Biochemist: The target is a DUF952 domain-containing protein from an Acidimicrobiales bacterium, and the binder is a nanobody.

Target sequence: MLLHIISKSDLERAKASGEIAPPSLESEGFVHCSYPDQLLIPANQRFHGRSDLVALVLNPAAIAQPLVVEDSYGSGTSFPHVYGPIPMDAIDRVIDFQPEPDGSFVLPPALRDSSHPDPESS

Starting nanobody: EVQLLESGGGLVQPGGSLRLSCAASGRTRLVLSQAWFRQAPGKERELVSEILISGRTNYADSVKGRFTISRDNSKNTLYLQMNSLKPEDTAVYYCNALYLEGGEIGNYWGQGTLVTVSS

Predicted starting complex, target first:
Amino acid sequence: MLLHIISKSDLERAKASGEIAPPSLESEGFVHCSYPDQLLIPANQRFHGRSDLVALVLNPAAIAQPLVVEDSYGSGTSFPHVYGPIPMDAIDRVIDFQPEPDGSFVLPPALRDSSHPDPESS
Amino acid sequence: EVQLLESGGGLVQPGGSLRLSCAASGRTRLVLSQAWFRQAPGKERELVSEILISGRTNYADSVKGRFTISRDNSKNTLYLQMNSLKPEDTAVYYCNALYLEGGEIGNYWGQGTLVTVSS
Repeated sequence: MLLHIISKSDLERAKASGEIAPPSLESEGFVHCSYPDQLLIPANQRFHGRSDLVALVLNPAAIAQPLVVEDSYGSGTSFPHVYGPIPMDAIDRVIDFQPEPDGSFVLPPALRDSSHPDPESS
Repeated sequence: EVQLLESGGGLVQPGGSLRLSCAASGRTRLVLSQAWFRQAPGKERELVSEILISGRTNYADSVKGRFTISRDNSKNTLYLQMNSLKPEDTAVYYCNALYLEGGEIGNYWGQGTLVTVSS
């Protein structure tokens, strides 16, 4: 499961343009993505306290651009990077991504193992 | 504000067909997802089928090949064509939709329509 954190306003703009092209694409050459088990690293490092975010579930098969799993900054953890804009057709699901009252993030129920017995959130 | 209204439920014999409709009214901007859920007596509500923001569709394994989700954007209506119905399909069926409007995500549910499959 490939994920991307984006603001709701940027998602609205991406609908109009047809693609997701965040500032990192220009400044770093790629779109920052993550897997579920590493989502909270960028969430709490880059987006602490932000209440305007969603997590996008992406379909890698709909992404023609190179997907490279790499540790570009020597952090000790490799992250998936997409070297080009992501088309809107690659978005499978949009998950509201709200911080806890202290501004930190936890994994949304929708991204937990679906085989777990817990009931689906409404 | 969005309102969802389901229709098309009823009593049908096993092997029969029904077509559910879900009409959306009110202000809608960006459709993030549209789905059908169902809840049988004494059971948890479960996803039956969905149309993702990409336009791709998903189905629960129990309904694959028998049910078809579709939509008509000109009528703001979501459909579920249910063929080869079985007694285990008996449930209240709910329409669900997520919209992004004015920087807010709205999660809307209809009141449900009962489908009973019985001889």

Where is the site?

Structural biologist: It spans a target helix carrying Lys8, Glu12 and Lys15, and a stretch from Asp89 to Asp96 that runs into a strand. Numbering is sequential along each chain, with no antibody scheme. Every structure and binding outcome here is computed rather than measured.

Biochemist: True or false: editing the binder's Arg56 to His leaves binding about equal?

Structural biologist: False; it is predicted to bind worse. Arg56, in CDR2, forms a salt bridge with target Asp92, and the variant has no reliable placement. Histidine is shorter and mostly uncharged, so it probably cannot replace that bridge.

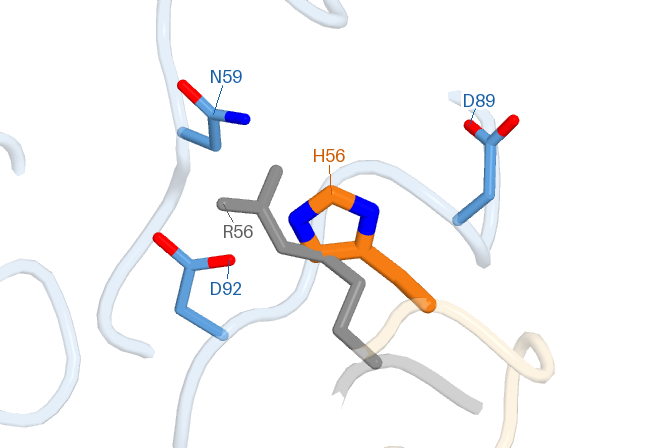
Arg56 to His, with the old side chain gray, the new one orange, and target Asn59, Asp89 and Asp92 blue. The close-ups each come from a single predicted structure, whose polar contacts are dashed; the text counts only contacts that most of the models share.

Biochemist: Is the Leu32 to Ala variant worse than the starting design?

Structural biologist: Yes, by prediction. Leu32, in CDR1, rests against target Val94, whereas the alanine variant's position is uncertain. A lone methyl group likely falls short of that hydrophobic partner.

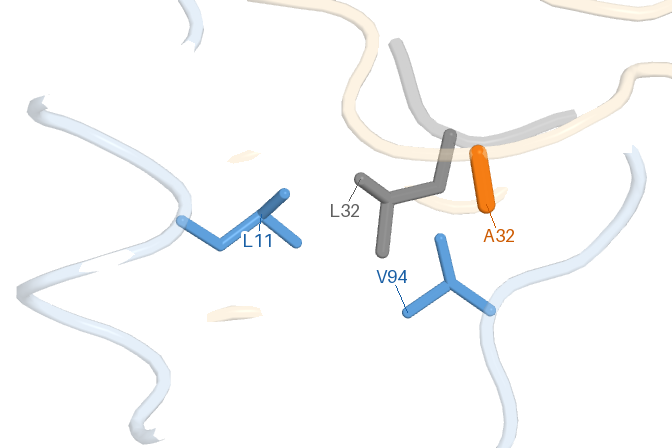
Leu32 to Ala, overlaid on the earlier pose, with target Leu11 and Val94.

Biochemist: Would binding be better or worse after Leu30 to Phe, Ile53 to Phe and Gly103 to Ser?

Structural biologist: Worse, as modelled. Originally, Leu30 in CDR1 meets target Lys15, Ile53 in CDR2 meets target Ile91 and Val94, and Gly103 in CDR3 grazes the target helix. No convincing complex emerges afterward, and the three effects cannot be separated.

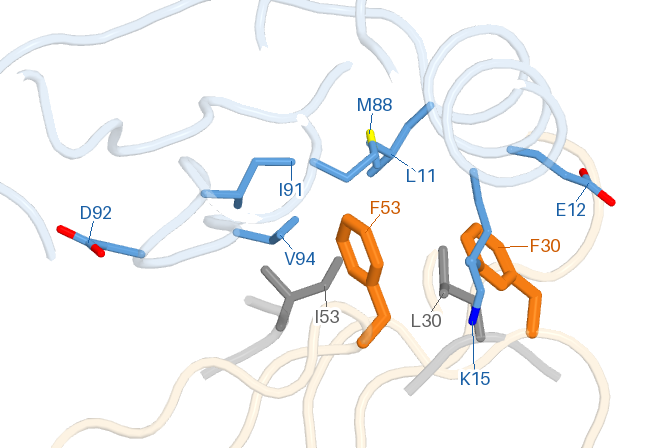
Ile53 to Phe and Leu30 to Phe, with target Lys15, Ile91 and Val94.

Biochemist: Does the binder attach better after Gly103 to Tyr?

Structural biologist: No, it is expected to attach less well. Gly103 only brushes target Lys8 and Glu12, and the variant cannot be placed with confidence. The loop may need glycine's small size or backbone freedom.

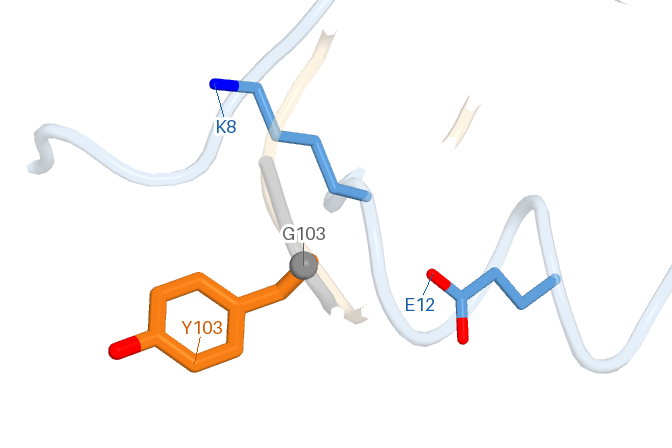
Gly103 to Tyr, overlaid on the earlier pose, with target Lys8 and Glu12.

Biochemist: What happens with Leu52 to Ser?

Structural biologist: Predicted binding decreases. Leu52, in CDR2, lies against target Asp92; with serine, the docking becomes uncertain. A small polar side chain probably supplies too little packing surface.

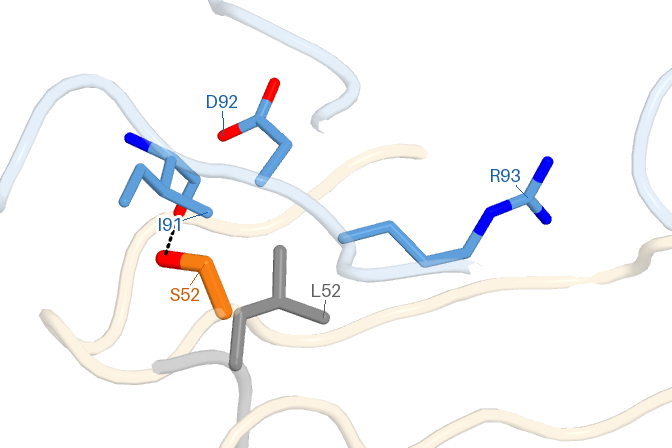
Leu52 to Ser, with target Ile91, Asp92 and Arg93.

Biochemist: True or false: the Leu52 to Val variant binds about as well as the start?

Structural biologist: False; it is computed to bind worse, with no dependable fit. Valine is hydrophobic but shorter and branched nearer the backbone, suggesting that contact with target Asp92 depends on leucine's reach and shape.

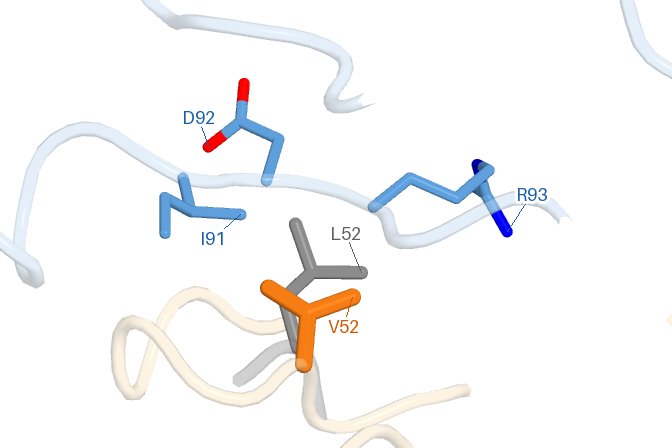
Leu52 to Val, overlaid on the earlier pose, with target Ile91, Asp92 and Arg93.

Biochemist: Is the Leu100 to Phe variant worse at binding?

Structural biologist: Yes, it is predicted to be worse. Leu100, in CDR3, nestles against target Lys8 and Glu12, whose side chains have nonpolar stems. The variant's contacts are unresolved, but a rigid ring may fit poorly there.

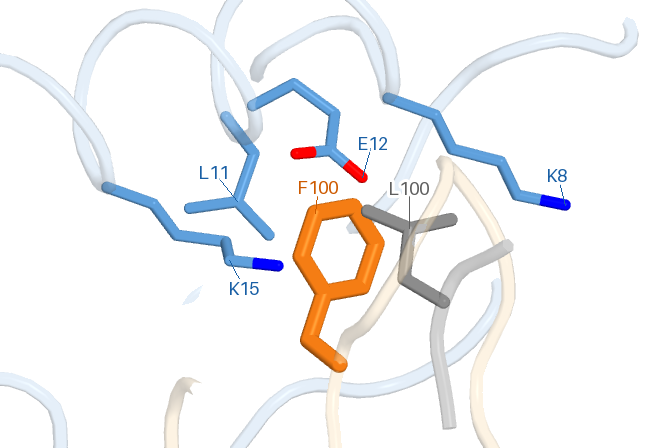
Leu100 to Phe, with target Lys8, Leu11, Glu12 and Lys15.

Biochemist: Would it bind better or worse after Leu98 to Glu?

Structural biologist: Far better, in the prediction. Leu98, in CDR3, has no steady target partner, and glutamate only skims target Val94, so the contacts don't explain the gain. Glu98 is carried forward in what is now the best design so far.

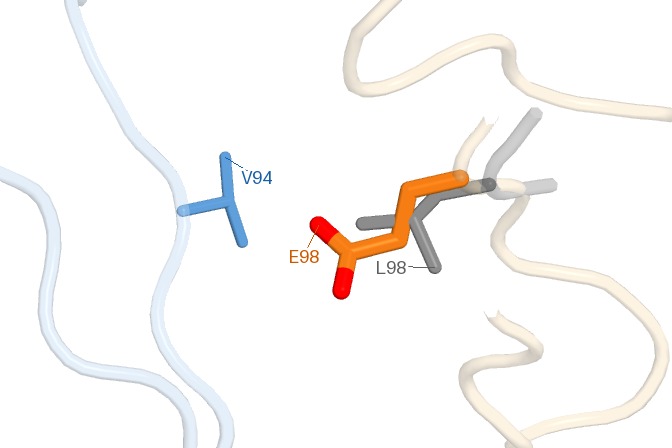
Leu98 to Glu, with target Val94.

Biochemist: Does that design attach better after Ile53 to Thr?

Structural biologist: No, it is modelled to attach less well. Ile53 here sits against target Ile91. Threonine keeps that contact and adds a backbone-to-backbone hydrogen bond with target Asp92, but the lost hydrophobic surface apparently matters more.

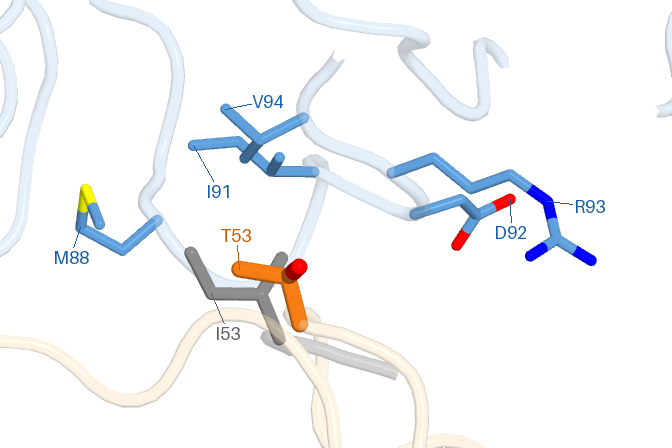
Ile53 to Thr, with target Met88, Ile91, Asp92 and Val94.

Biochemist: What happens with Leu32 to Lys, Ile105 to Asn and Asn107 to Tyr?

Structural biologist: Predicted binding drops sharply, leaving no trustworthy arrangement. Beforehand, Leu32 covers target Val94, Ile105 in CDR3 leans on target Lys8 and Asp96, and Asn107 has no regular partner. Making two hydrophobic contact residues polar is a plausible cause, though no edit is isolated.

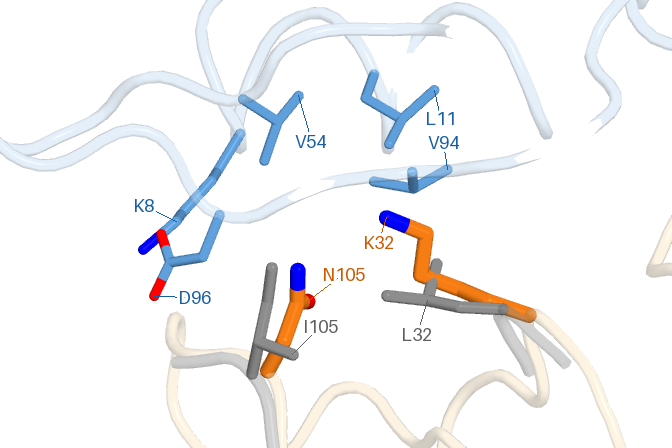
Ile105 to Asn and Leu32 to Lys, overlaid on the earlier pose, with target Lys8, Val94 and Asp96.

Biochemist: True or false: Leu30 to Phe, Leu32 to Phe and Leu52 to Phe together leave binding about equal?

Structural biologist: False; computed binding is far worse. In the best design so far, Leu30 touches target Leu11, Glu12 and Lys15, while the other two leucines meet target Val94 and Asp92. The variant has no clear binding mode, perhaps because one or more rings crowd the interface.

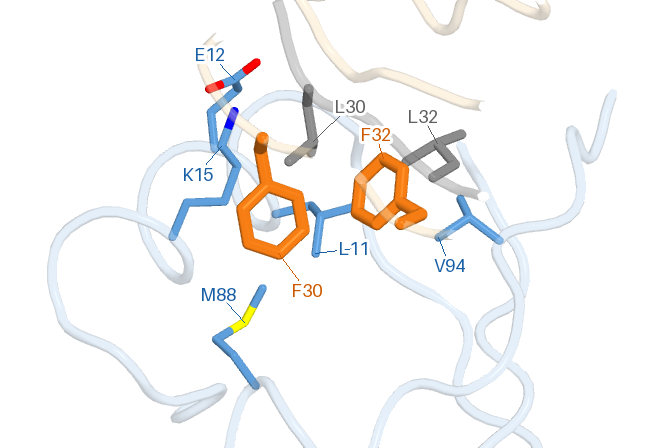
Leu32 to Phe and Leu30 to Phe, with target Leu11, Glu12, Lys15 and Val94.

Biochemist: Is the variant with just Ile53 to Phe worse than the best design so far?

Structural biologist: No, it is predicted to be better, and the edit is kept. Where isoleucine meets target Ile91, phenylalanine reaches target Met88, Ile91 and Val94, and its backbone hydrogen-bonds to that of target Asp92. The ring seems to fill this hydrophobic patch more fully. Its earlier appearance came with two other edits and without Glu98, which may have hidden its value.

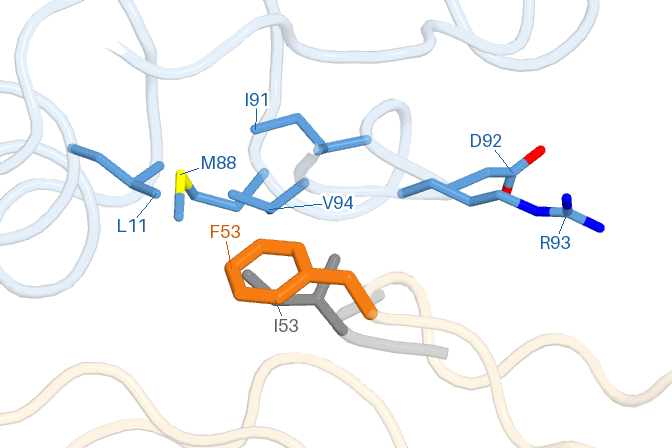
Ile53 to Phe, with target Met88, Ile91, Asp92 and Val94.

Biochemist: Would binding be better or worse after Ser54 to Leu?

Structural biologist: Far worse, by prediction. Ser54, in CDR2, tucks against target Asp89, shares a backbone hydrogen bond with target Ile91 and hydrogen-bonds to target Asp92. With leucine, the placement is unreliable. It is bulkier and lacks a hydroxyl, so it probably disrupts this close polar fit.

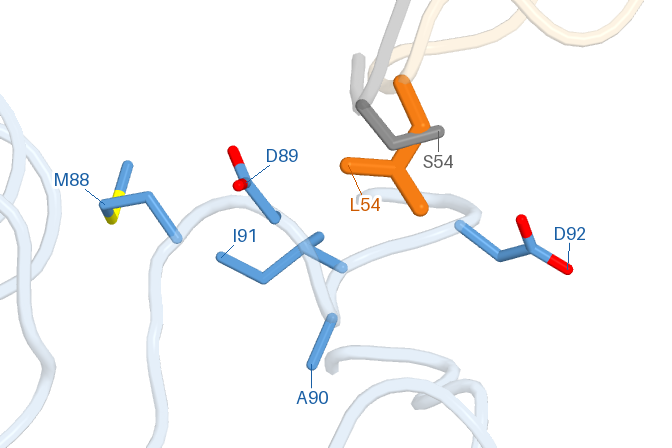
Ser54 to Leu, with target Asp89, Ile91 and Asp92.

Biochemist: Does it attach better after Thr28 to Leu, Glu101 to Gln and Gly102 to Asp?

Structural biologist: No, it is expected to attach about as before. These CDR1 and CDR3 positions make no lasting target contact in either form, which may explain their tolerance. The edits are not kept.

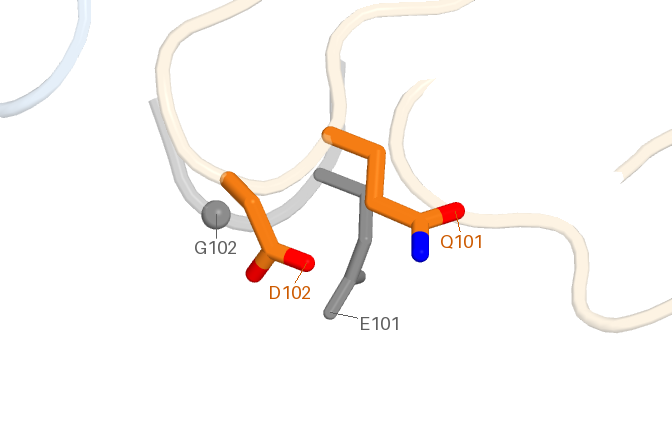
Gly102 to Asp and Glu101 to Gln, with no target residue close enough to draw.

Biochemist: What happens with Leu52 to Asn, Ser54 to Lys and Leu100 to Gln?

Structural biologist: Modelled binding falls steeply, and the complex is poorly defined. The original residues engage both parts of the target site, around Asp92 and at Lys8 and Glu12. Lost hydrophobic packing or a long lysine in serine's place could each contribute.

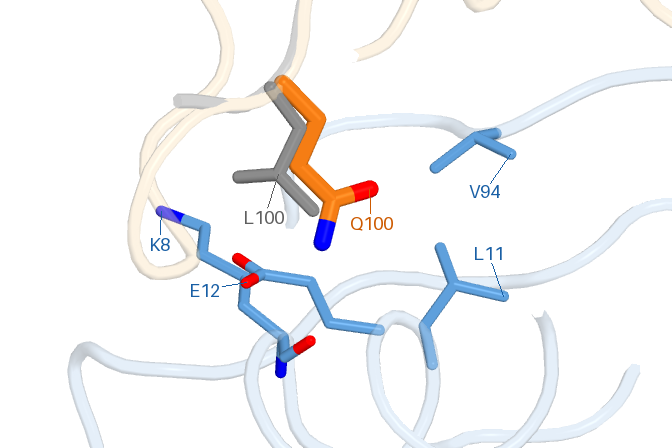
Leu100 to Gln, overlaid on the earlier pose, with target Lys8, Leu11, Glu12 and Val94.

Biochemist: True or false: binding stays about equal with Glu50 to Gln, Asn58 to Asp and Ile105 to Trp?

Structural biologist: False; it is predicted to be far worse. In CDR2, Glu50's salt bridge with target Arg93 disappears, as does Asn58's faint contact with it. Tryptophan leaves target Lys8 and lies on target Val54, Val94, Ile95 and Asp96, while the backbones of binder Gly102 and Gly103 gain hydrogen bonds to target Glu12. The lost salt bridge may outweigh these additions, but that edit is not tested alone.

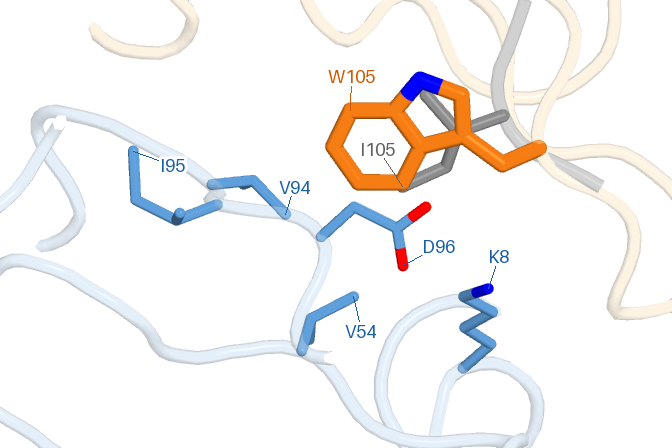
Ile105 to Trp, with target Lys8, Val54, Val94, Ile95 and Asp96.

Biochemist: Is the variant with Arg29 to Ser, Val31 to Asn and Gly106 to Arg worse?

Structural biologist: No, it is computed to be better, and all three edits stay. None of these CDR1 and CDR3 positions steadily contacts the target before or after. Binder Gly103 gains a backbone hydrogen bond to target Lys8, so the benefit may come indirectly through loop shape, with no single edit earning the credit.

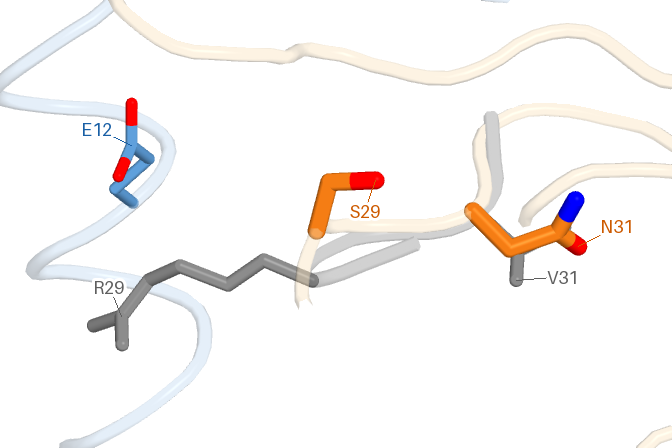
Arg29 to Ser and Val31 to Asn, with target Glu12.

Biochemist: Which design is best overall?

Structural biologist: That one, combining Arg29 to Ser, Val31 to Asn, Ile53 to Phe, Leu98 to Glu and Gly106 to Arg. It is predicted to bind far better than the start, with a confidently modelled interface.

Final sequence: EVQLLESGGGLVQPGGSLRLSCAASGRTSLNLSQAWFRQAPGKERELVSEILFSGRTNYADSVKGRFTISRDNSKNTLYLQMNSLKPEDTAVYYCNAEYLEGGEIRNYWGQGTLVTVSS

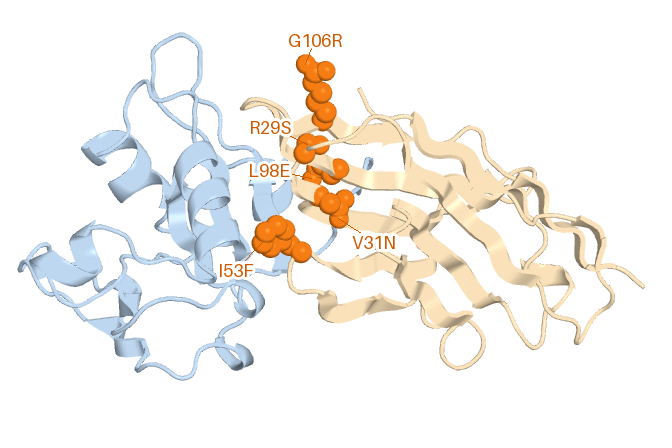
The final complex, with the target pale blue, the binder pale orange and side chains that differ from the start as orange spheres.

Biochemist: What does this target want from a binder?

Structural biologist: The predictions favor a CDR2 with Phe53 on the target's hydrophobic Met88, Ile91 and Val94, flanked by Leu52 and a small, polar Ser54. Acidic Glu50 and basic Arg56 pair with target Arg93 and Asp92, respectively. Aliphatic side chains at binder positions 30, 32, 100 and 105 cover the target helix and strand, and Gly103 offers its backbone to target Lys8. Glutamate is strongly favored over leucine at binder position 98, for unclear reasons.

The predictions disfavor shortening the binder's Leu32, Leu52 or Arg56, putting threonine at 53, or adding bulk at 54, 100 or 103. Less certainly, since the evidence comes from combined edits, they argue against neutralizing Glu50 or swapping several aliphatic contacts for polar or aromatic ones.